# Refining a Minibinder for a B30.2/SPRY Domain-Containing Protein, One Round at a Time

The target is a B30.2/SPRY domain-containing protein from Characiphysae.

Target sequence: MSRLWTVGRNWTPVTLDPNTAHPKLHLSDDLTAVEKRDQISSVPDNPERFDKSWCVLGSEGFNSGTHCWDVQVGDSDYWILGLIPESVTRKGYSFWNLVWSLGYSKSRDKYWIRCPGQSVLFLTPKEKLQRVRVQLDWDRGKLTFTDLLTNTHLHTITHTFTERLLPLFWIKSDYPLRILPC

Starting design, a minibinder and the first incumbent: MKKEELPKEVEDLIYLLPPMGYDEFDKRLSKFGLSDEDKIELLKEILKETEDEYDKEQIEDMIEFFEKKIKQ

Every structure here is computed, and every statement about binding is a presumably reasonable guess from a structure prediction model, not a measured result.

## 1. Tyr15Asn, Leu16Tyr and Asp61Glu

Three swaps are made together. Binder Tyr15 and Leu16 sit in the first helix, where Tyr15 lies against target Arg108 and Leu16 against target Trp112 and Phe122. Binder Asp61, in the fourth helix, rests on target Tyr93.

The triple variant is predicted to bind more weakly than the incumbent, which stays in place. The model offers no reliable placement for it, so its new contacts cannot be described. One plausible factor is that Asn15 is smaller and more polar than the tyrosine it replaces, but the three swaps cannot be separated.

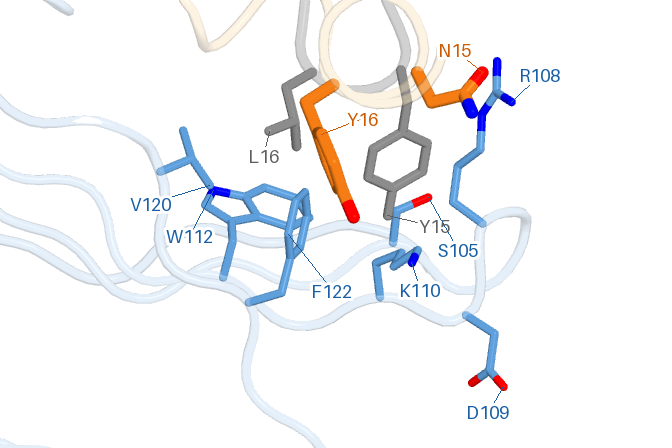
The swaps Tyr15Asn and Leu16Tyr, laid onto the incumbent's pose near target Arg108, Trp112 and Phe122, with old side chains in gray, new ones in orange and target residues in blue. Throughout, dashed lines are the polar contacts of just the one model drawn; a bond that most other predictions lack is treated as absent in the text.

## 2. Tyr15Leu

This round returns to position 15 alone. In the incumbent, the aromatic ring of binder Tyr15 packs against target Arg108. Leucine is also hydrophobic, but it is smaller and has neither ring nor hydroxyl.

The predicted binding is about the same, and the incumbent is kept. Leu15 still lies against target Arg108. Probably the long carbon chain of an arginine gives either side chain enough surface to rest on.

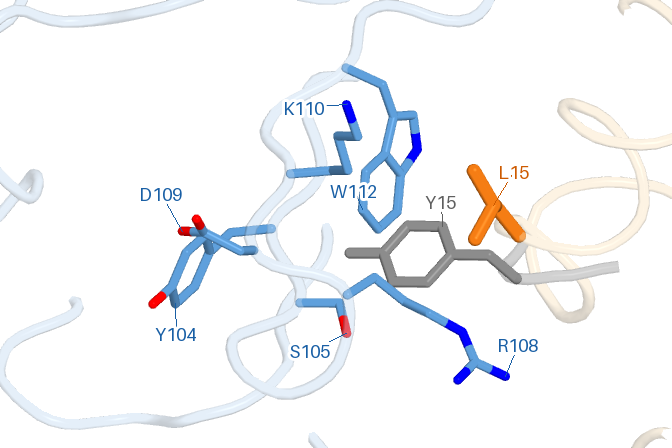
The swap Tyr15Leu beside target Arg108, with Lys110 and Trp112 nearby.

## 3. Asp12Gln

Binder Asp12 lies further up the first helix and makes only slight contact with target Lys110. Glutamine is a little longer and still polar, but it carries no charge.

With glutamine here, the design is predicted to bind more weakly, so the incumbent remains. No trustworthy pose comes with the prediction. A reasonable inference is that a negative charge is useful close to a lysine, even where the two residues hardly meet.

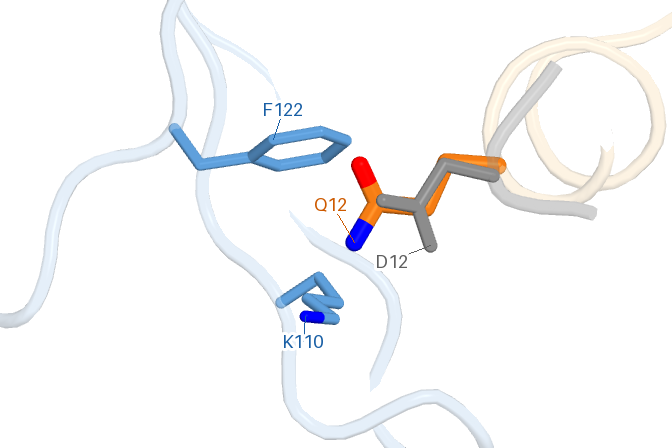
The swap Asp12Gln, laid onto the incumbent's pose near target Lys110 and Phe122.

## 4. Pro19Asn

Binder Pro19 is in the loop between the first two helices. It packs on target Ile80 and Trp112, and its backbone hydrogen-bonds to target Arg114. Asparagine replaces a rigid, nonpolar residue with a polar one.

This variant is predicted to bind more tightly and becomes the new incumbent. Asn19 keeps the backbone hydrogen bond and the contact with target Ile80, and now packs on target Trp96 and Trp170 instead of Trp112. The whole pose shifts as well. Binder Asp12 reaches target Val120, Tyr15 reaches Phe122 and Leu16 reaches Arg114, while binder Tyr54 and Asp61 both leave target Tyr93. With so much moving, the gain may owe as much to the new pose as to the asparagine side chain.

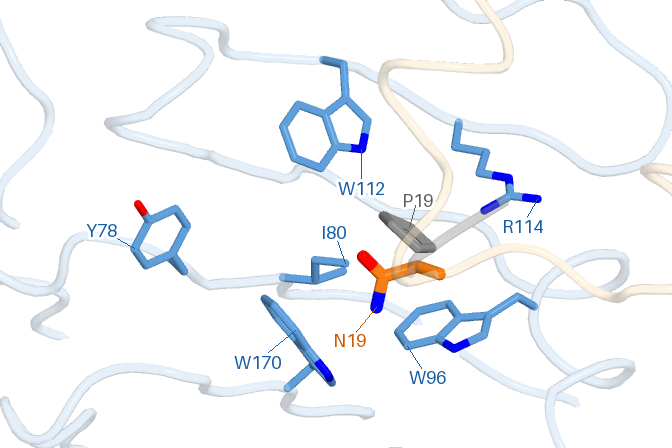
The swap Pro19Asn among target Ile80, Trp96, Trp112, Arg114 and Trp170.

## 5. Asn19Ile, Gly21Trp and Glu24Gln

Three swaps again arrive together. Binder Asn19 has the contacts just described. Binder Gly21, in the same loop, lightly touches target Tyr93, Ser94 and Asn97. Binder Glu24, in the second helix, packs on target Asn97.

The combination is predicted to bind far more weakly, and the incumbent holds. Again the model is not sure enough of the pose for contacts to be read. Trp21 may simply be too bulky for a spot where glycine already sits close to the target, though no single swap can be blamed on this evidence.

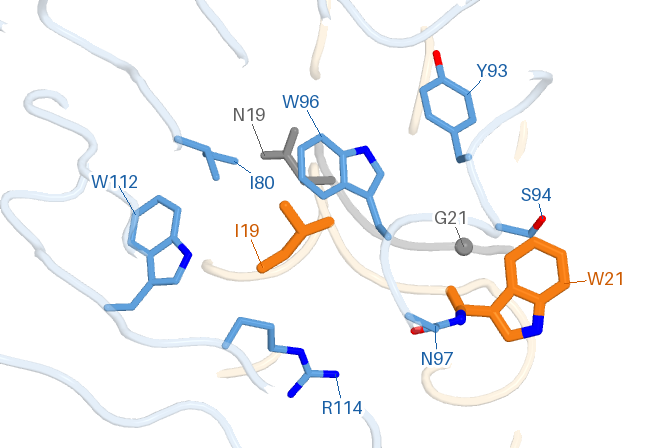
The swaps Asn19Ile and Gly21Trp near target Tyr93, Ser94, Trp96, Asn97 and Arg114.

## 6. Leu16Lys

In the incumbent, binder Leu16 packs on target Trp112, Arg114 and Val120, a mostly hydrophobic patch with one positive charge at its side. Lysine brings a long chain ending in a positive charge of its own.

The prediction falls sharply: this variant is expected to bind far more weakly, and the incumbent is unchanged. Its pose is too uncertain to interpret. The likely trouble is a charged group placed among hydrophobic residues and close to the like-charged Arg114.

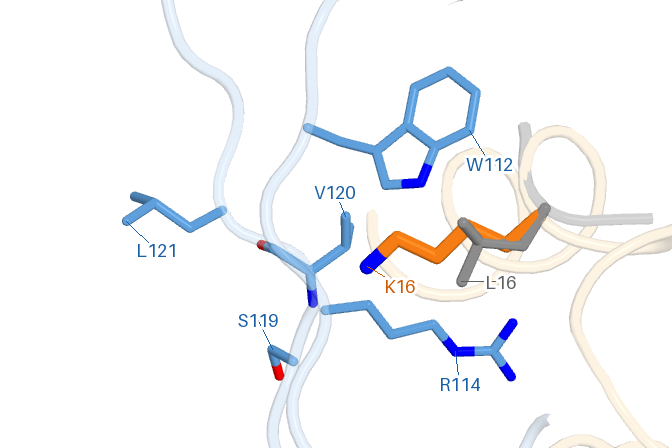
The swap Leu16Lys, laid onto the incumbent's pose beside target Trp112, Arg114 and Val120.

## 7. Met20Gln

Binder Met20, in the loop after Asn19, lightly touches target Tyr93, Trp96, Asn97 and Arg114. Glutamine is of similar length, but exchanges a hydrophobic side chain for a polar one.

Glutamine is predicted to make the design bind more weakly, and the incumbent stays. No dependable pose is available to show where Gln20 goes. Loss of hydrophobic character beside the target's aromatic residues is a fair guess at the cause.

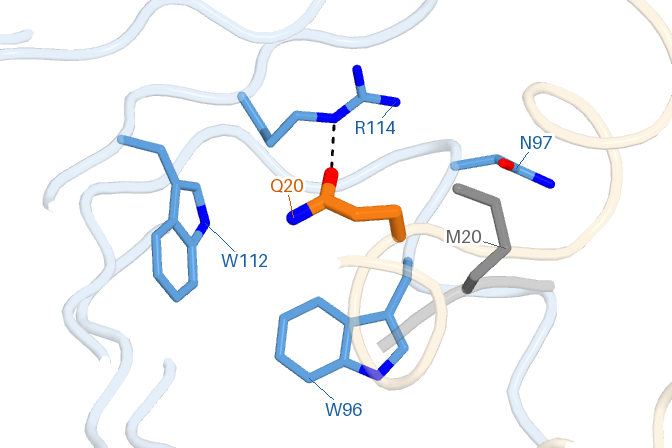
The swap Met20Gln near target Trp96, Asn97 and Arg114.

## 8. Gly21Asn

Here the loop glycine that lightly touches target Tyr93, Ser94 and Asn97 is changed by itself. Asparagine adds a modest polar side chain where there was none.

Predicted binding is essentially unchanged, so the incumbent is retained. The side chain of Asn21 hydrogen-bonds to the backbone of target Ser94 and packs on Ser94 and Asn97, and binder Glu53 forms a salt bridge with target Lys24. Against that, binder Tyr15 loses target Lys110, Leu16 loses Arg114 and Asn19 loses Ile80. The gains and losses may roughly cancel.

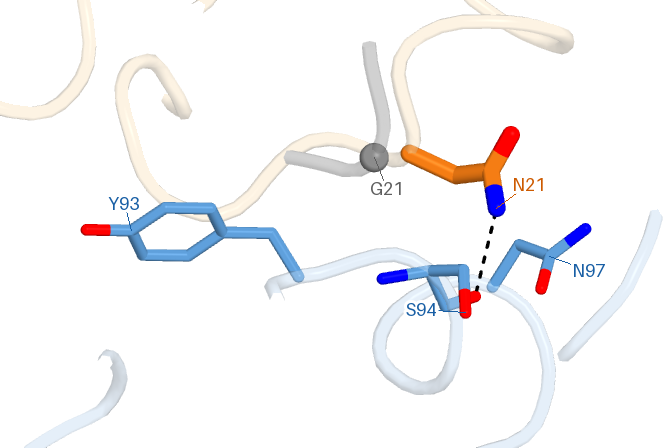
The swap Gly21Asn next to target Tyr93, Ser94 and Asn97.

## 9. Gln58Tyr

Binder Gln58 sits in the fourth helix and packs on target Tyr93. Tyrosine keeps a polar hydroxyl but adds a broad aromatic ring.

This variant is predicted to bind far more tightly, and it takes over as the incumbent. Tyr58 packs on the same target residue, Tyr93, and no other contact is seen to change. The likely benefit is an aromatic ring meeting another aromatic ring, with more hydrophobic surface than glutamine can offer.

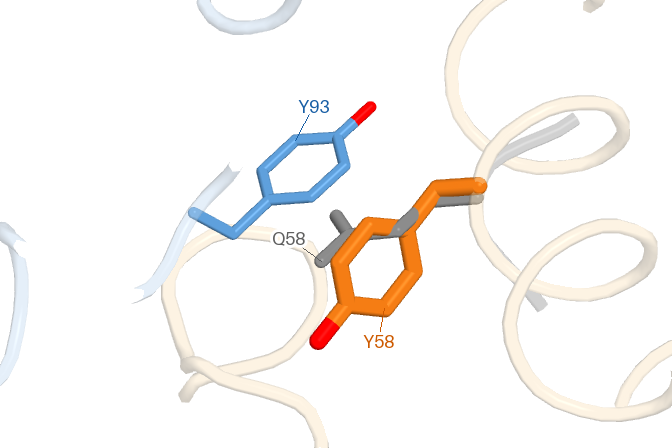
The swap Gln58Tyr against target Tyr93.

## 10. Tyr15Phe, Leu16Pro and Glu24Leu

Three swaps are combined on the new incumbent. Binder Tyr15 packs on target Arg108, Lys110 and Phe122, Leu16 on Trp112, Arg114 and Val120, and Glu24 on Asn97.

Taken together, they leave predicted binding about where it was, and the incumbent stands. Phe15 keeps its old contacts and adds target Trp112 and Val120, whereas Pro16 keeps only Trp112. Leu24 remains on Asn97. Elsewhere, the backbone of binder Gly21 hydrogen-bonds to target Asn97, Tyr54 hydrogen-bonds to Ser53 and Glu57 forms a salt bridge with Lys52, while binder Asp12 leaves target Phe122. Wider contact at position 15 may offset the loss at 16, but the separate effects stay hidden.

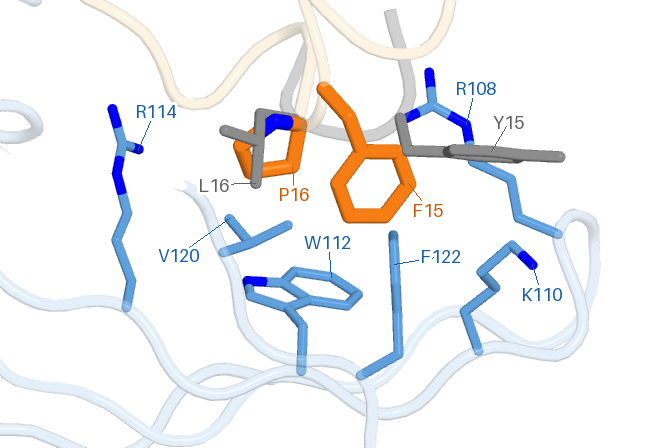
The swaps Tyr15Phe and Leu16Pro among target Arg108, Lys110, Trp112, Arg114, Val120 and Phe122.

## 11. Glu24Lys

Binder Glu24, packed on target Asn97, is now changed alone. Lysine reverses its charge from negative to positive.

The reversal is predicted to make the design bind more weakly, so the incumbent is not replaced. Lys24 still packs on target Asn97, and there are new hydrogen bonds: binder Gly21, through its backbone, and Asp23 to target Asn97, and Tyr54 to Ser53. However, Lys24 also lies close to target Arg114, and repulsion between the two positive charges probably outweighs those additions.

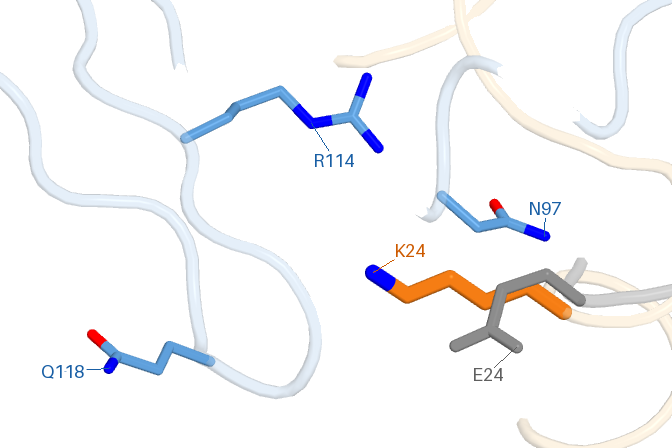
The swap Glu24Lys near target Asn97 and Arg114.

## 12. Met20Trp

Position 20 returns with a different replacement. Binder Met20 still only grazes target Tyr93, Trp96, Asn97 and Arg114, and tryptophan is far larger but still largely hydrophobic.

No real change in binding is predicted, and the incumbent carries on. Trp20 packs on target Arg114 and Val120. Binder Leu16 gains target Phe122 and the backbone of Gly21 hydrogen-bonds to Asn97, but Asn19 gives up its contact with Trp170. The added surface may be paid for by that loss nearby.

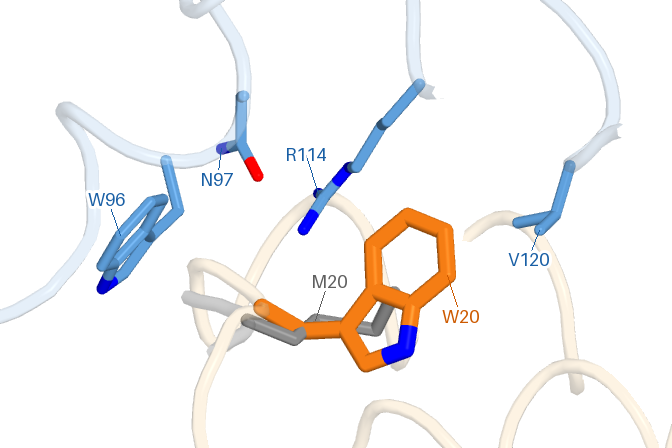
The swap Met20Trp beside target Trp96, Asn97, Arg114 and Val120.

## 13. Leu17Asn

Binder Leu17 is in the loop just after the first helix, with slight contact to target Arg108. Asparagine is about as large, but polar.

The design with Asn17 is predicted to bind more weakly, and the incumbent survives. Asn17 now brushes target Arg114 and Val120. Binder Leu16 gains target Arg108 and Phe122 but loses Arg114, Glu53 gains Trp54, and both Asp12 and Tyr15 lose Phe122. The contacts give a mixed picture; less hydrophobic character at this position is a possible reason, not a firm one.

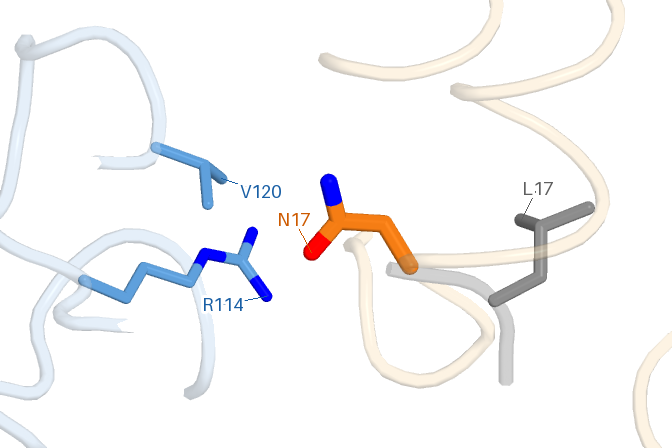
The swap Leu17Asn near target Arg114 and Val120.

## 14. Met20Val

Once more binder Met20 is changed, with the same light contacts as before. Valine is hydrophobic too, but shorter and more compact.

Valine is predicted to make the design bind more tightly, and this version becomes the incumbent. Val20 lightly touches target Tyr93, Trp96 and Arg114, no longer reaching Asn97. Binder Glu24 gains a salt bridge with target Arg114, while a backbone-to-backbone hydrogen bond between binder Gly21 and target Tyr93 is lost. The new pairing of opposite charges may account for part of the gain.

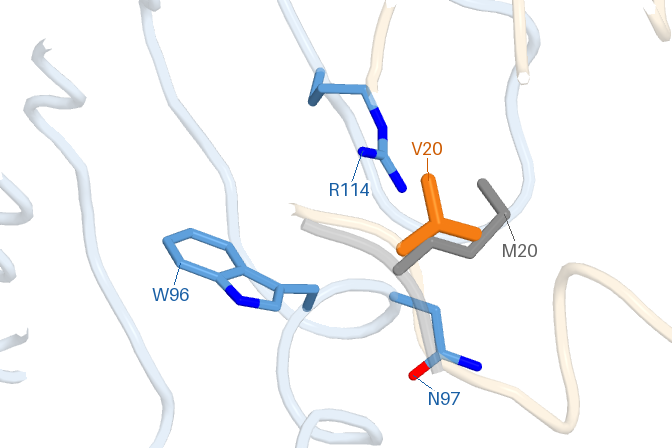
The swap Met20Val near target Trp96, Asn97 and Arg114.

## 15. Tyr15Leu, Tyr22Phe and Asp36Leu

Three swaps come together. Binder Tyr15 packs on target Arg108, Lys110 and Phe122, and its backbone hydrogen-bonds to Arg108. Binder Tyr22, in the second helix, packs on target Tyr93. Binder Asp36, in the third helix, has no steady contact with the target.

The trio is predicted to bind more tightly than the incumbent and replaces it. Leu15 keeps the backbone hydrogen bond and its packing on target Arg108 and Phe122, but gives up Lys110. Phe22 stays on Tyr93, and Leu36 still has no steady contact. These contacts do not explain the gain, nor do they show which swap supplies it.

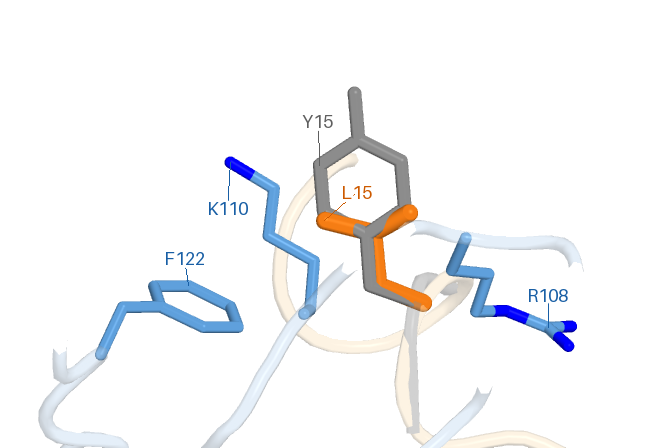
The swap Tyr15Leu beside target Arg108, Lys110 and Phe122.

## The final design

The incumbent after this round is the overall best, and it is predicted to bind far more tightly than the starting design. It carries Tyr15Leu, Pro19Asn, Met20Val, Tyr22Phe, Asp36Leu and Gln58Tyr.

Final design: MKKEELPKEVEDLILLLPNVGFDEFDKRLSKFGLSLEDKIELLKEILKETEDEYDKEYIEDMIEFFEKKIKQ

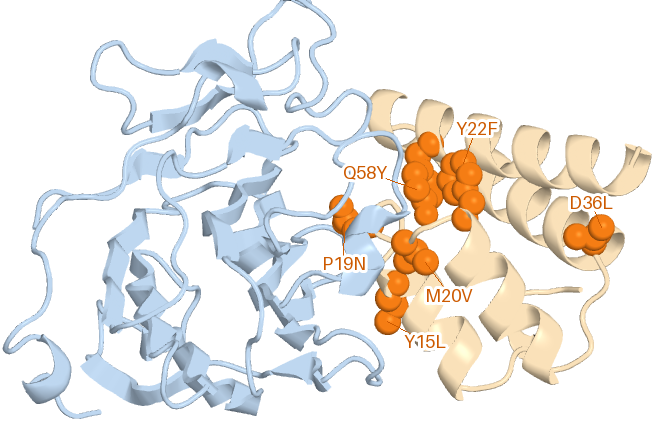
The whole final complex, with the target in pale blue, the binder in pale orange and the side chains that differ from the start as orange spheres.

## What this target wants from a binder

The predictions favor a hydrophobic side chain at binder position 16, facing target Trp112 and Val120. Leucine serves there, and lysine is strongly disfavored. Position 15 accepts leucine or tyrosine over target Arg108, and phenylalanine appears only in a neutral combination.

Target Tyr93 favors aromatic partners. Tyrosine at position 58 is the clearest single gain, while phenylalanine at 22 is tested only in company. In the loop, asparagine at 19 suits the site near target Ile80, Trp96 and Trp170. Position 20 favors compact, hydrophobic valine, tolerates tryptophan and disfavors glutamine. Leucine is preferred to asparagine at 17.

Charge matters too. The predictions favor keeping Asp12 near target Lys110 and avoiding a positive charge at position 24, close to target Arg114. Binder Asp52 and Asp55 pair with target Lys172, and Glu57 and Asp61 with Lys52. These acids look worth keeping, although none is tested by itself.